# A helical minibinder against a Chromatiales universal stress protein

The starting design is a 74-residue minibinder that lays two helices against a universal stress protein from Chromatiales. No assay stands behind this account: structures and effects on binding alike are predicted by a model.

Target sequence: MRIVAAVDRSDFADLVVGMVRRLAAAESTEVLLLNIAPREADVLGRQLSRKEVLDPVPEALRDRRELLDRLAGELQASGIRCSTLLLRGVPAKAIVQEASRWSADLIVVGSQGRGMLYRRVLGSVSEEVLAARRFPVLVVPRQVDA

Starting binder: HLSEEFAQSIEEEMIGIAQAAKETRNIKVVRALLNLLKEILEEAKENGYDSKKFKELAKEAEKRLKEALEELEQ

Computed backbone of the complex, before any changes:
């Protein structure tokens, strides 16, 4: 089975990868780890420094590339075939488009915005991906120890 | 020992399975979701979690996945 797993720079990235491992334990699985970097105009509430305006993109992409490479390495060490893709764009739209291009059988995403407790962020990306009704979507909630 | 946050998290996992089950057309996805369902049920049992809502969600998810499995194996 082919899984598109969308990860961001939050603590949800490790939860998404953990869920992918659980799914891959049952069935032969290939994974595309996807990160969507919003364009700078889409970043709310943060002003860029002069240095960041002049050269903001390489540093932001470097951190996202490092995240993808780390998570892919963890999946590959578990015997899971994994590739990575870093794109700029609108997260929900790009996730659905890449799932279509890659012939995904399942999309795995976080509940968005640091868990189900954040109304403002909860559901923006995951709700839009679900609303597309193009793919089965598994939304990973915030994990809390018992 | 159960926190409200743990109970909410495990219910949300079950809701996620039930939701994915509605859309799947791939037998491997169905089998993986069934295995995940079993793991969640075992985790709930080990932690003594036994809500009526959770049991109803689990029954619905299992029914949907078993129906999908039967259709795809034909």

The binder's first helix runs along the target's C-terminal region, from Arg133 to Ala146. Its second helix covers a largely hydrophobic patch formed by target Met1, Met19, Leu23 and Leu106. Binder Glu13 and Glu39 form salt bridges with target Arg22, and binder Glu23 with target Arg133. Each candidate makes a pair of edits to the running best, which is initially this design.

## The surroundings of target Arg22

The first candidate carries E13W and K28V, and the predicted effect on binding is strongly unfavorable. Binder Trp13 gives up the salt bridge to target Arg22 and lies against Met19 and Pro141, while binder Val28 keeps the lysine's contacts with target Met1 and Glu27. The indole may be too bulky here, or the lysine's charge may be missed beside the target's glutamate.

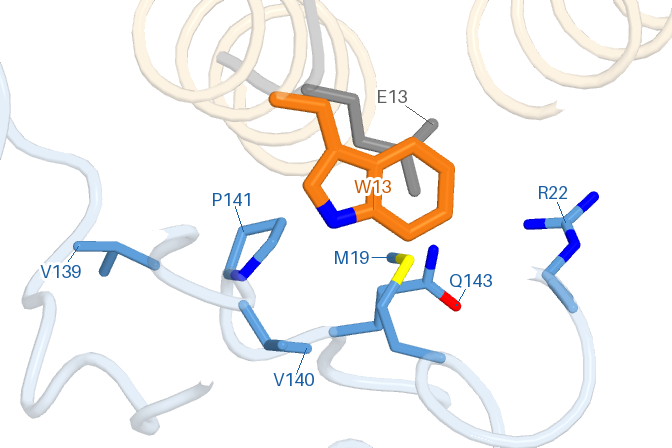
E13W near target Met19, Arg22 and Pro141, with the old side chain gray, the new one orange and target residues blue. Each close-up shows one of several predicted models, with close polar atoms joined by dashes; some don't hold up in repeat predictions, and the text doesn't count them.

L33I with E39Q, compared with the running best, is predicted to reduce affinity. Binder Ile33 only grazes target Leu23, as the leucine did, and binder Gln39 meets target Arg22 with a hydrogen bond in place of a salt bridge. The pose shifts, costing binder Ser9 its hydrogen bond to the target backbone at Arg142 and binder Glu23 its salt bridge. The damage may therefore lie away from the edits.

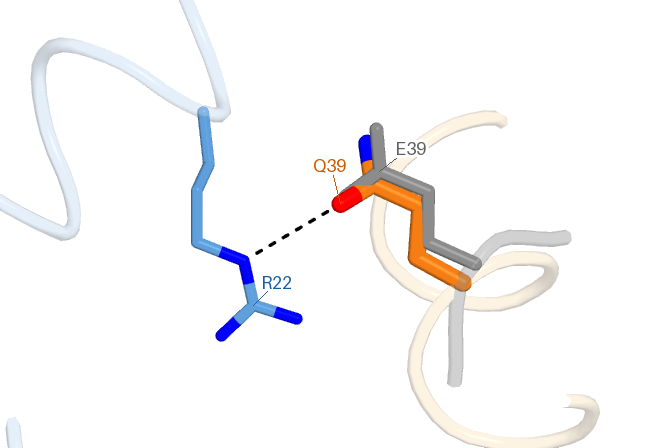
E39Q beside target Arg22.

## The first helix and the target's C-terminal region

If the binder acquires F6M and A20K, the modelled complex becomes far less stable. No reliable pose emerges, so new contacts cannot be described. Binder Phe6 had rested on target Ala146, and binder Ala20 had lain just short of target Pro136, Val137 and Leu138. A charged lysine plausibly suits that nonpolar stretch poorly, although the loss of the aromatic ring may also matter.

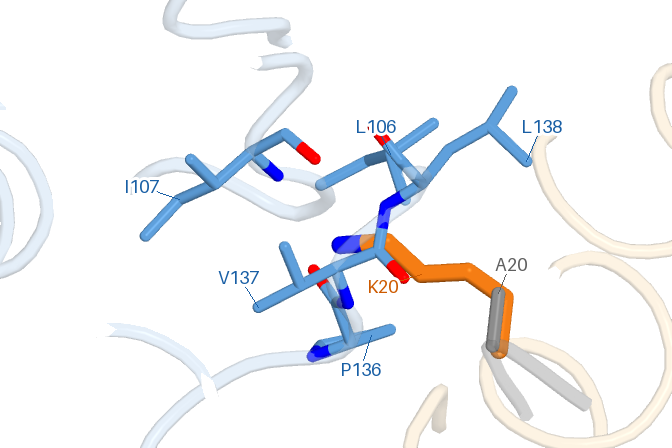
A20K, laid onto the earlier design's pose, near target Leu106, Pro136, Val137 and Leu138.

For T24Y with N47S, the predicted effect is unfavorable. Binder Thr24 sat against target Pro136, which the larger tyrosine hardly reaches, and binder Ser47 loses a marginal contact with target Ala146. Binder Arg25 gains a hydrogen bond to the target backbone at Arg134, but the one from binder Ser9 disappears. The larger side chain brings no better fit.

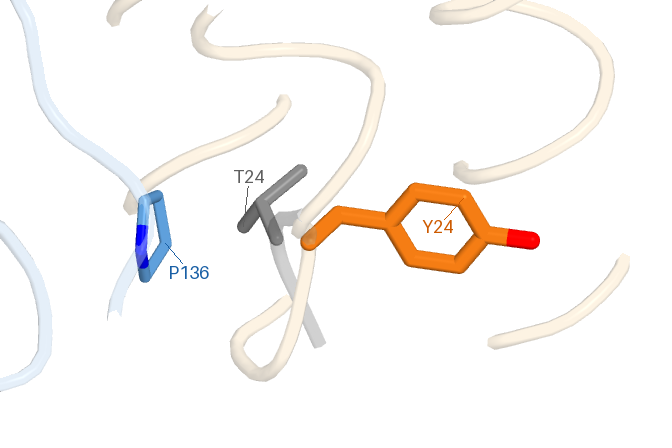
T24Y beside target Pro136.

F6Y with L36R is predicted to reduce affinity sharply. Binder Tyr6 leaves target Ala146 and only brushes Val144. Binder Leu36 had lain on target Met19 and Arg22; arginine keeps the methionine contact but brings its positive charge close to Arg22. Repulsion is a likely contributor, and the salt bridges from binder Glu13 and Glu23 are lost, along with the Ser9 hydrogen bond.

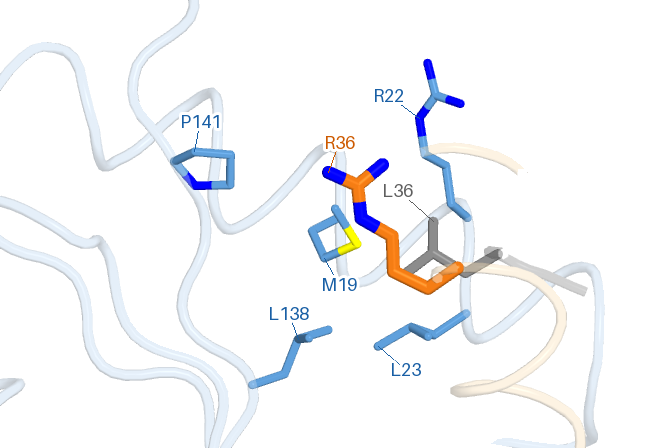
L36R among target Met19, Arg22, Leu23 and Leu138.

With S9N and A20E, the complex is expected to be less stable. Binder Asn9 trades the serine's backbone hydrogen bond for contact with target Pro141 and Gln143. Binder Glu20 reaches target Pro136 and hydrogen-bonds to the backbone of Val137, but binder Glu23 and Thr24 come off that proline. The new contacts apparently fail to repay those displaced.

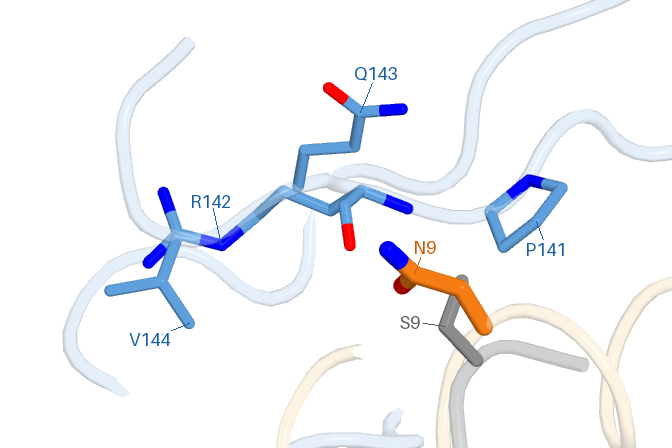
S9N beside target Pro141, Arg142, Gln143 and Val144.

For E13Q with R25K, the predicted effect is favorable. Binder Gln13 stays on target Pro141 without the salt bridge to Arg22, and binder residue 25 has no lasting target contact as either arginine or lysine. That salt bridge is thus dispensable. A neutral amide may be easier than a carboxylate to shield from water here, but the contacts do not explain the gain or divide it between the edits. Both are carried forward in the new running best.

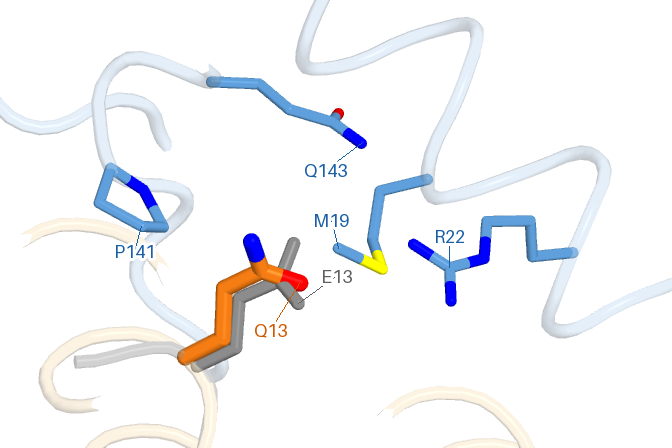
E13Q near target Met19, Arg22, Pro141 and Gln143.

## The margins and middle of the interface

A7L with A44G, compared with the new running best, is predicted to reduce affinity. Neither position holds a target contact before or after. Yet binder Ala20 loses the contact it has with target Leu138 in the running best, and binder Glu23 leaves target Phe135. An indirect cause is plausible, since glycine tends to destabilize helices.

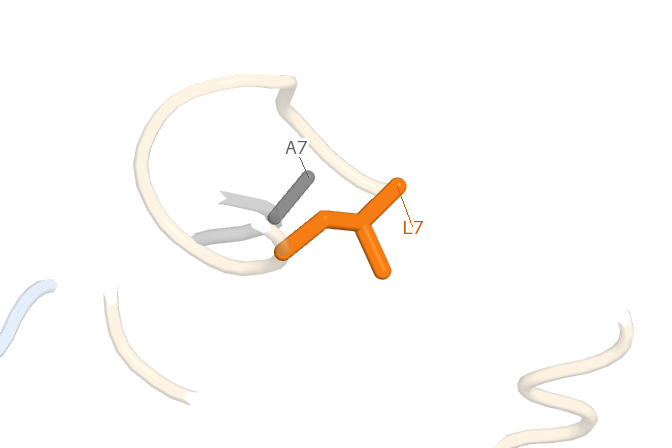
A7L, with no target residue close enough to be drawn.

If the binder acquires Q8E and A20M, the modelled complex becomes much less stable. Binder Glu8 loses the glutamine's faint contact with target Arg120. Binder Met20 extends beyond target Leu138 to Val137 and Pro136, while binder Glu23 and Thr24 lose their hold on the proline. In this pose, the methionine seems to compete with its neighbors for the same surface.

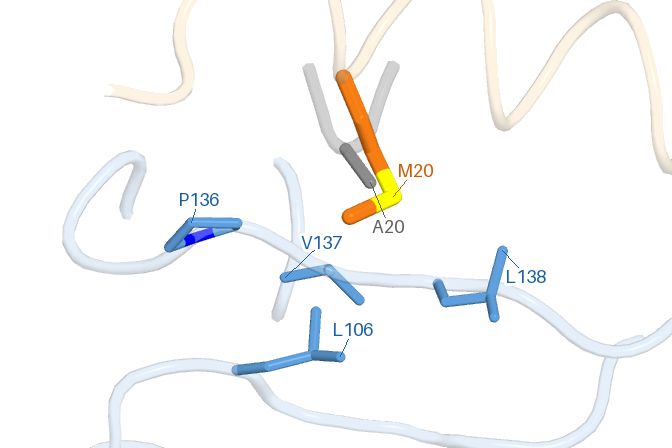
A20M against target Leu106, Pro136, Val137 and Leu138.

For E4K with Q8E, the predicted effect is roughly neutral, and the running best is retained. Binder residue 4 stays clear of the target, and Glu8 again loses only the slight contact with target Arg120. This tolerance points to A20M as the likelier cause of the previous candidate's decline.

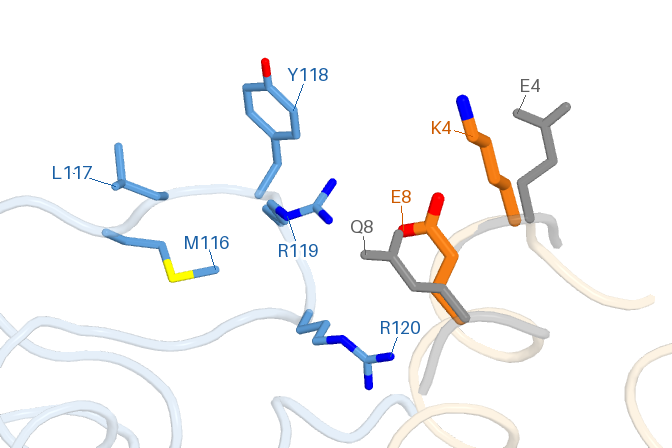
Q8E and E4K, shown with the target segment from Met116 to Arg120.

Q8M with L36W is predicted to reduce affinity greatly. Binder Met8 finds target Leu15 and Pro141. Binder Trp36 keeps the leucine's partners, target Met19 and Arg22, and adds Leu23 and Leu138, while binder Glu23 leaves target Phe135. More hydrophobic contact need not mean a better fit: the rigid indole may crowd a site that leucine already fills.

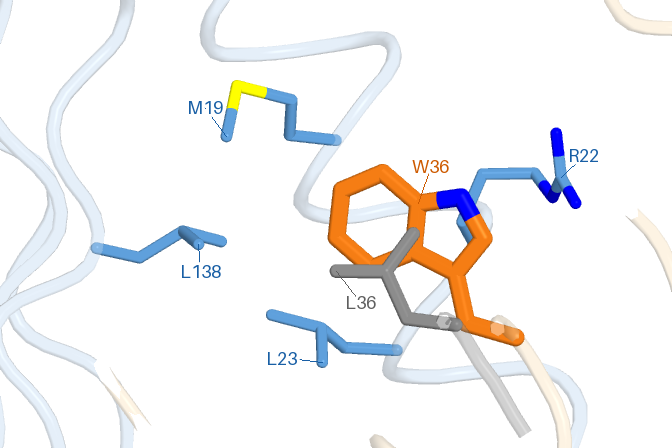
L36W among target Met19, Arg22, Leu23 and Leu138.

With F6L and E39K, the complex is expected to be less stable. Binder Phe6 covered target Val144 and Ala146, whereas leucine scarcely reaches the valine. Binder Lys39 loses the salt bridge to target Arg22, which pairs with binder Glu43 instead, and binder Ala20 comes off target Leu138. The smaller hydrophobe and the reversed charge could each contribute.

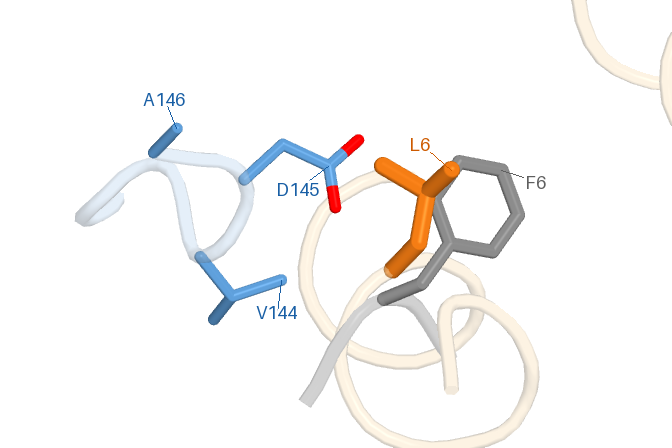
F6L beside target Val144, Asp145 and Ala146.

## The second helix and the hydrophobic patch

For K28R with L33F, the predicted effect is unfavorable. Binder Arg28 lies against target Glu27, as the lysine did. Binder Phe33 settles on target Leu23 and Leu106, where leucine had only skimmed Leu23 and Leu138. However, binder Ala20 loses target Leu138 and binder Glu23 loses target Phe135, so the gain on the second helix may come at the expense of the first.

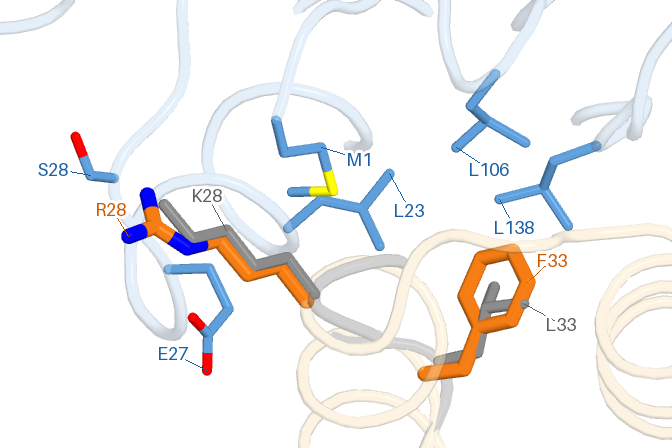
K28R and L33F near target Met1, Leu23, Glu27, Leu106 and Leu138.

K28M with R31Y is predicted to reduce affinity severely, and the model cannot place this binder with confidence. Both original side chains were positively charged and lay against target Glu27. Removing both charges may cost the binder its complementarity to that acidic edge.

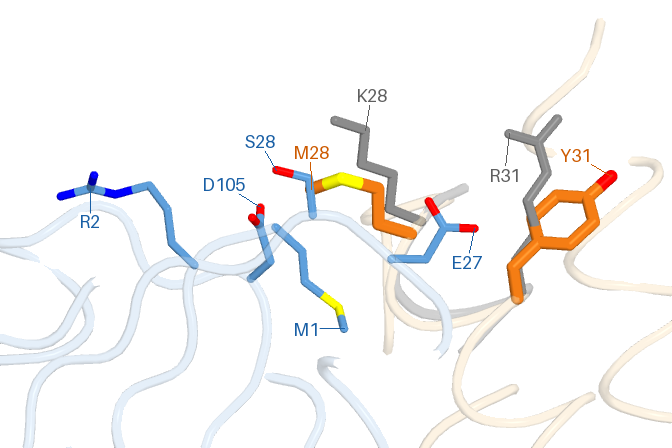
K28M and R31Y, laid onto the earlier design's pose, near target Met1, Glu27 and Asp105.

If the binder acquires A32M and L36R, the modelled complex becomes far less stable. Binder Met32 adds target Leu106 to the alanine's contacts with Met1 and Leu23, and binder Arg36 again approaches the like charge of target Arg22. The pose moves, separating binder Val29 from target Leu106 and binder Glu12 from target Pro141. L36R has now accompanied a large decline with different partners, which makes it the leading suspect.

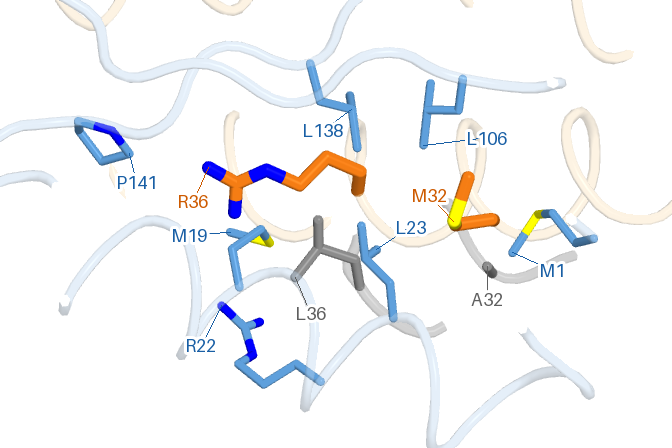
L36R and A32M among target Met1, Met19, Arg22, Leu23 and Leu106.

For A20M with L33F, the predicted effect is favorable, and both edits enter the running best. The binder shifts: its Met20 lies on target Arg133, Phe135 and Pro136, while its Phe33 covers target Leu23, Leu106 and Leu138. Binder Phe6 gains target Met19 and Val140, although binder Glu12 and Gln13 leave target Pro141.

Each edit had appeared in a poorer candidate with another partner, which suggests that they cooperate. Phenylalanine takes over target Leu138 from binder residue 20, perhaps allowing the flexible methionine to settle farther along the target.

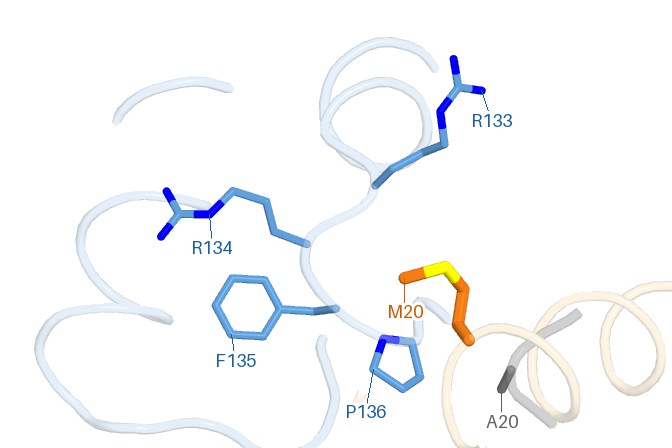
A20M, with the old binder laid onto the new pose, beside target Arg133, Arg134, Phe135 and Pro136.

R31H with A32V, compared with this running best, is predicted to preserve affinity. Binder His31 largely withdraws from target Glu27, while binder Val32 extends from target Met1 to Leu23 and Glu27. Binder Glu39 loses its salt bridge as Glu23 regains one with target Arg133. Gains and losses appear to balance, and the edits are not retained.

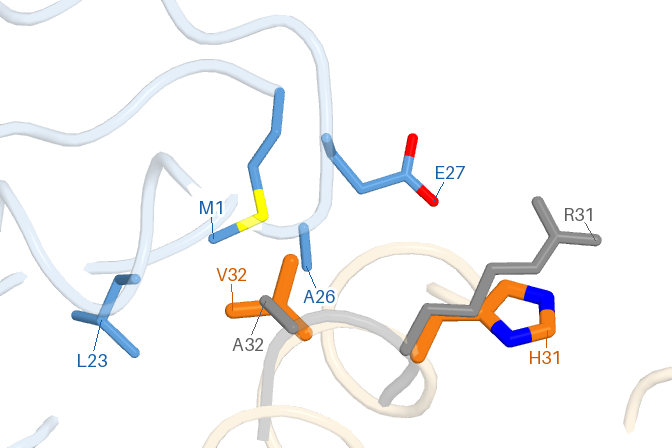
A32V and R31H near target Met1, Leu23, Ala26 and Glu27.

With A32E and I40V, the complex is expected to be much less stable, and no dependable pose is found. Binder Ala32 had rested on target Met1, while binder Ile40 only brushed target Arg22. The glutamate is the likelier cause, since it would put a negative charge against a nonpolar surface and near target Glu27.

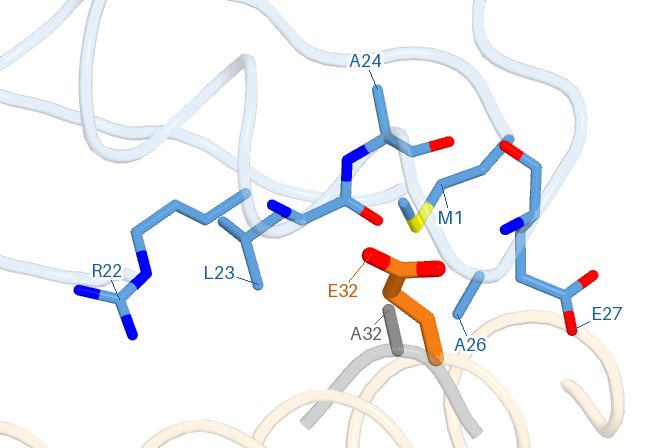
A32E, laid onto the earlier design's pose, near target Met1, Leu23, Ala26 and Glu27.

For V29P with E39A, the predicted effect is about neutral, and the running best stands. Binder Pro29 keeps target Asp105 and Pro136 but loses Leu106; its place near the start of the helix may explain why proline is tolerated. Binder Ala39 abandons target Arg22, while binder Asn35 gains a hydrogen bond to the target backbone at Ala26. The Glu39 salt bridge appears inessential in this pose.

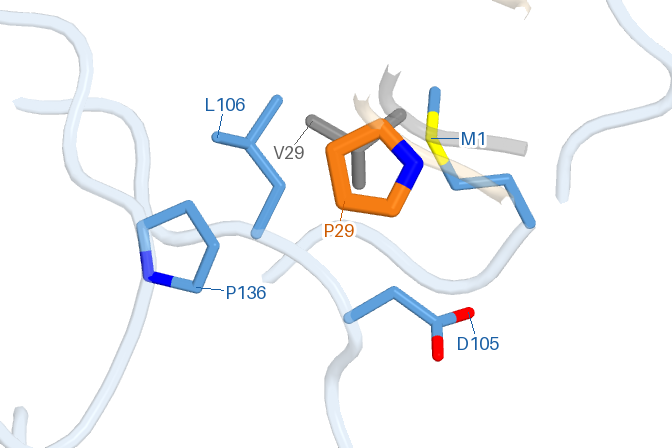
V29P among target Met1, Asp105, Leu106 and Pro136.

## The resulting interface

The best design overall carries E13Q, A20M, R25K and L33F. It is predicted to bind far better than the starting design, and its interface is modelled with confidence.

Final binder: HLSEEFAQSIEEQMIGIAQMAKETKNIKVVRAFLNLLKEILEEAKENGYDSKKFKELAKEAEKRLKEALEELEQ

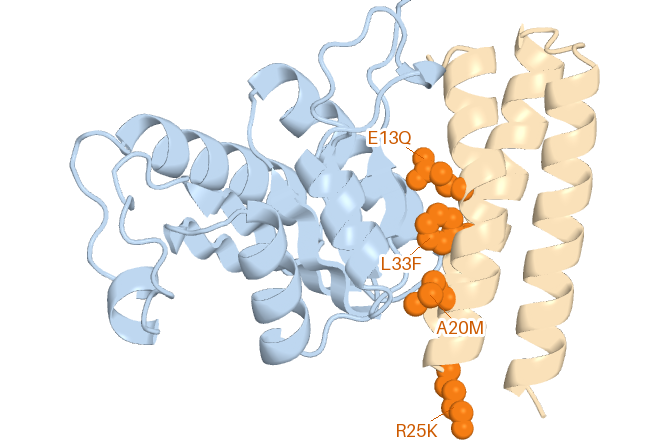
The whole final complex, with the target pale blue, the binder pale orange and side chains that differ from the start as orange spheres.

Because the edits came in pairs, preferences at single positions remain inferences. The predictions favor a hydrophobic center, with binder Phe33 on target Leu23, Leu106 and Leu138, introduced together with binder Met20 over target Phe135 and Pro136. Leucine suits binder position 36, against target Met19, Arg22 and Leu23, and position 32 suits a small nonpolar residue, alanine or valine, against target Met1.

Along the first helix, the predictions favor phenylalanine at position 6, on target Met19, Val140 and Pro141. They also favor neutral glutamine at position 13, which in the final pose hydrogen-bonds to the target backbone at Val139. At the rim, binder Asn26 hydrogen-bonds to target Asp105, and some positive charge near target Glu27 seems worth keeping, particularly binder Lys28. Binder Glu39 and Glu43 complement target Arg22, although Glu39 can be spared.

The predictions disfavor arginine or tryptophan at binder position 36, tryptophan at 13, a charged side chain at 20 and glutamate at 32. Larger side chains appear to help only where the rest of the interface can settle around them.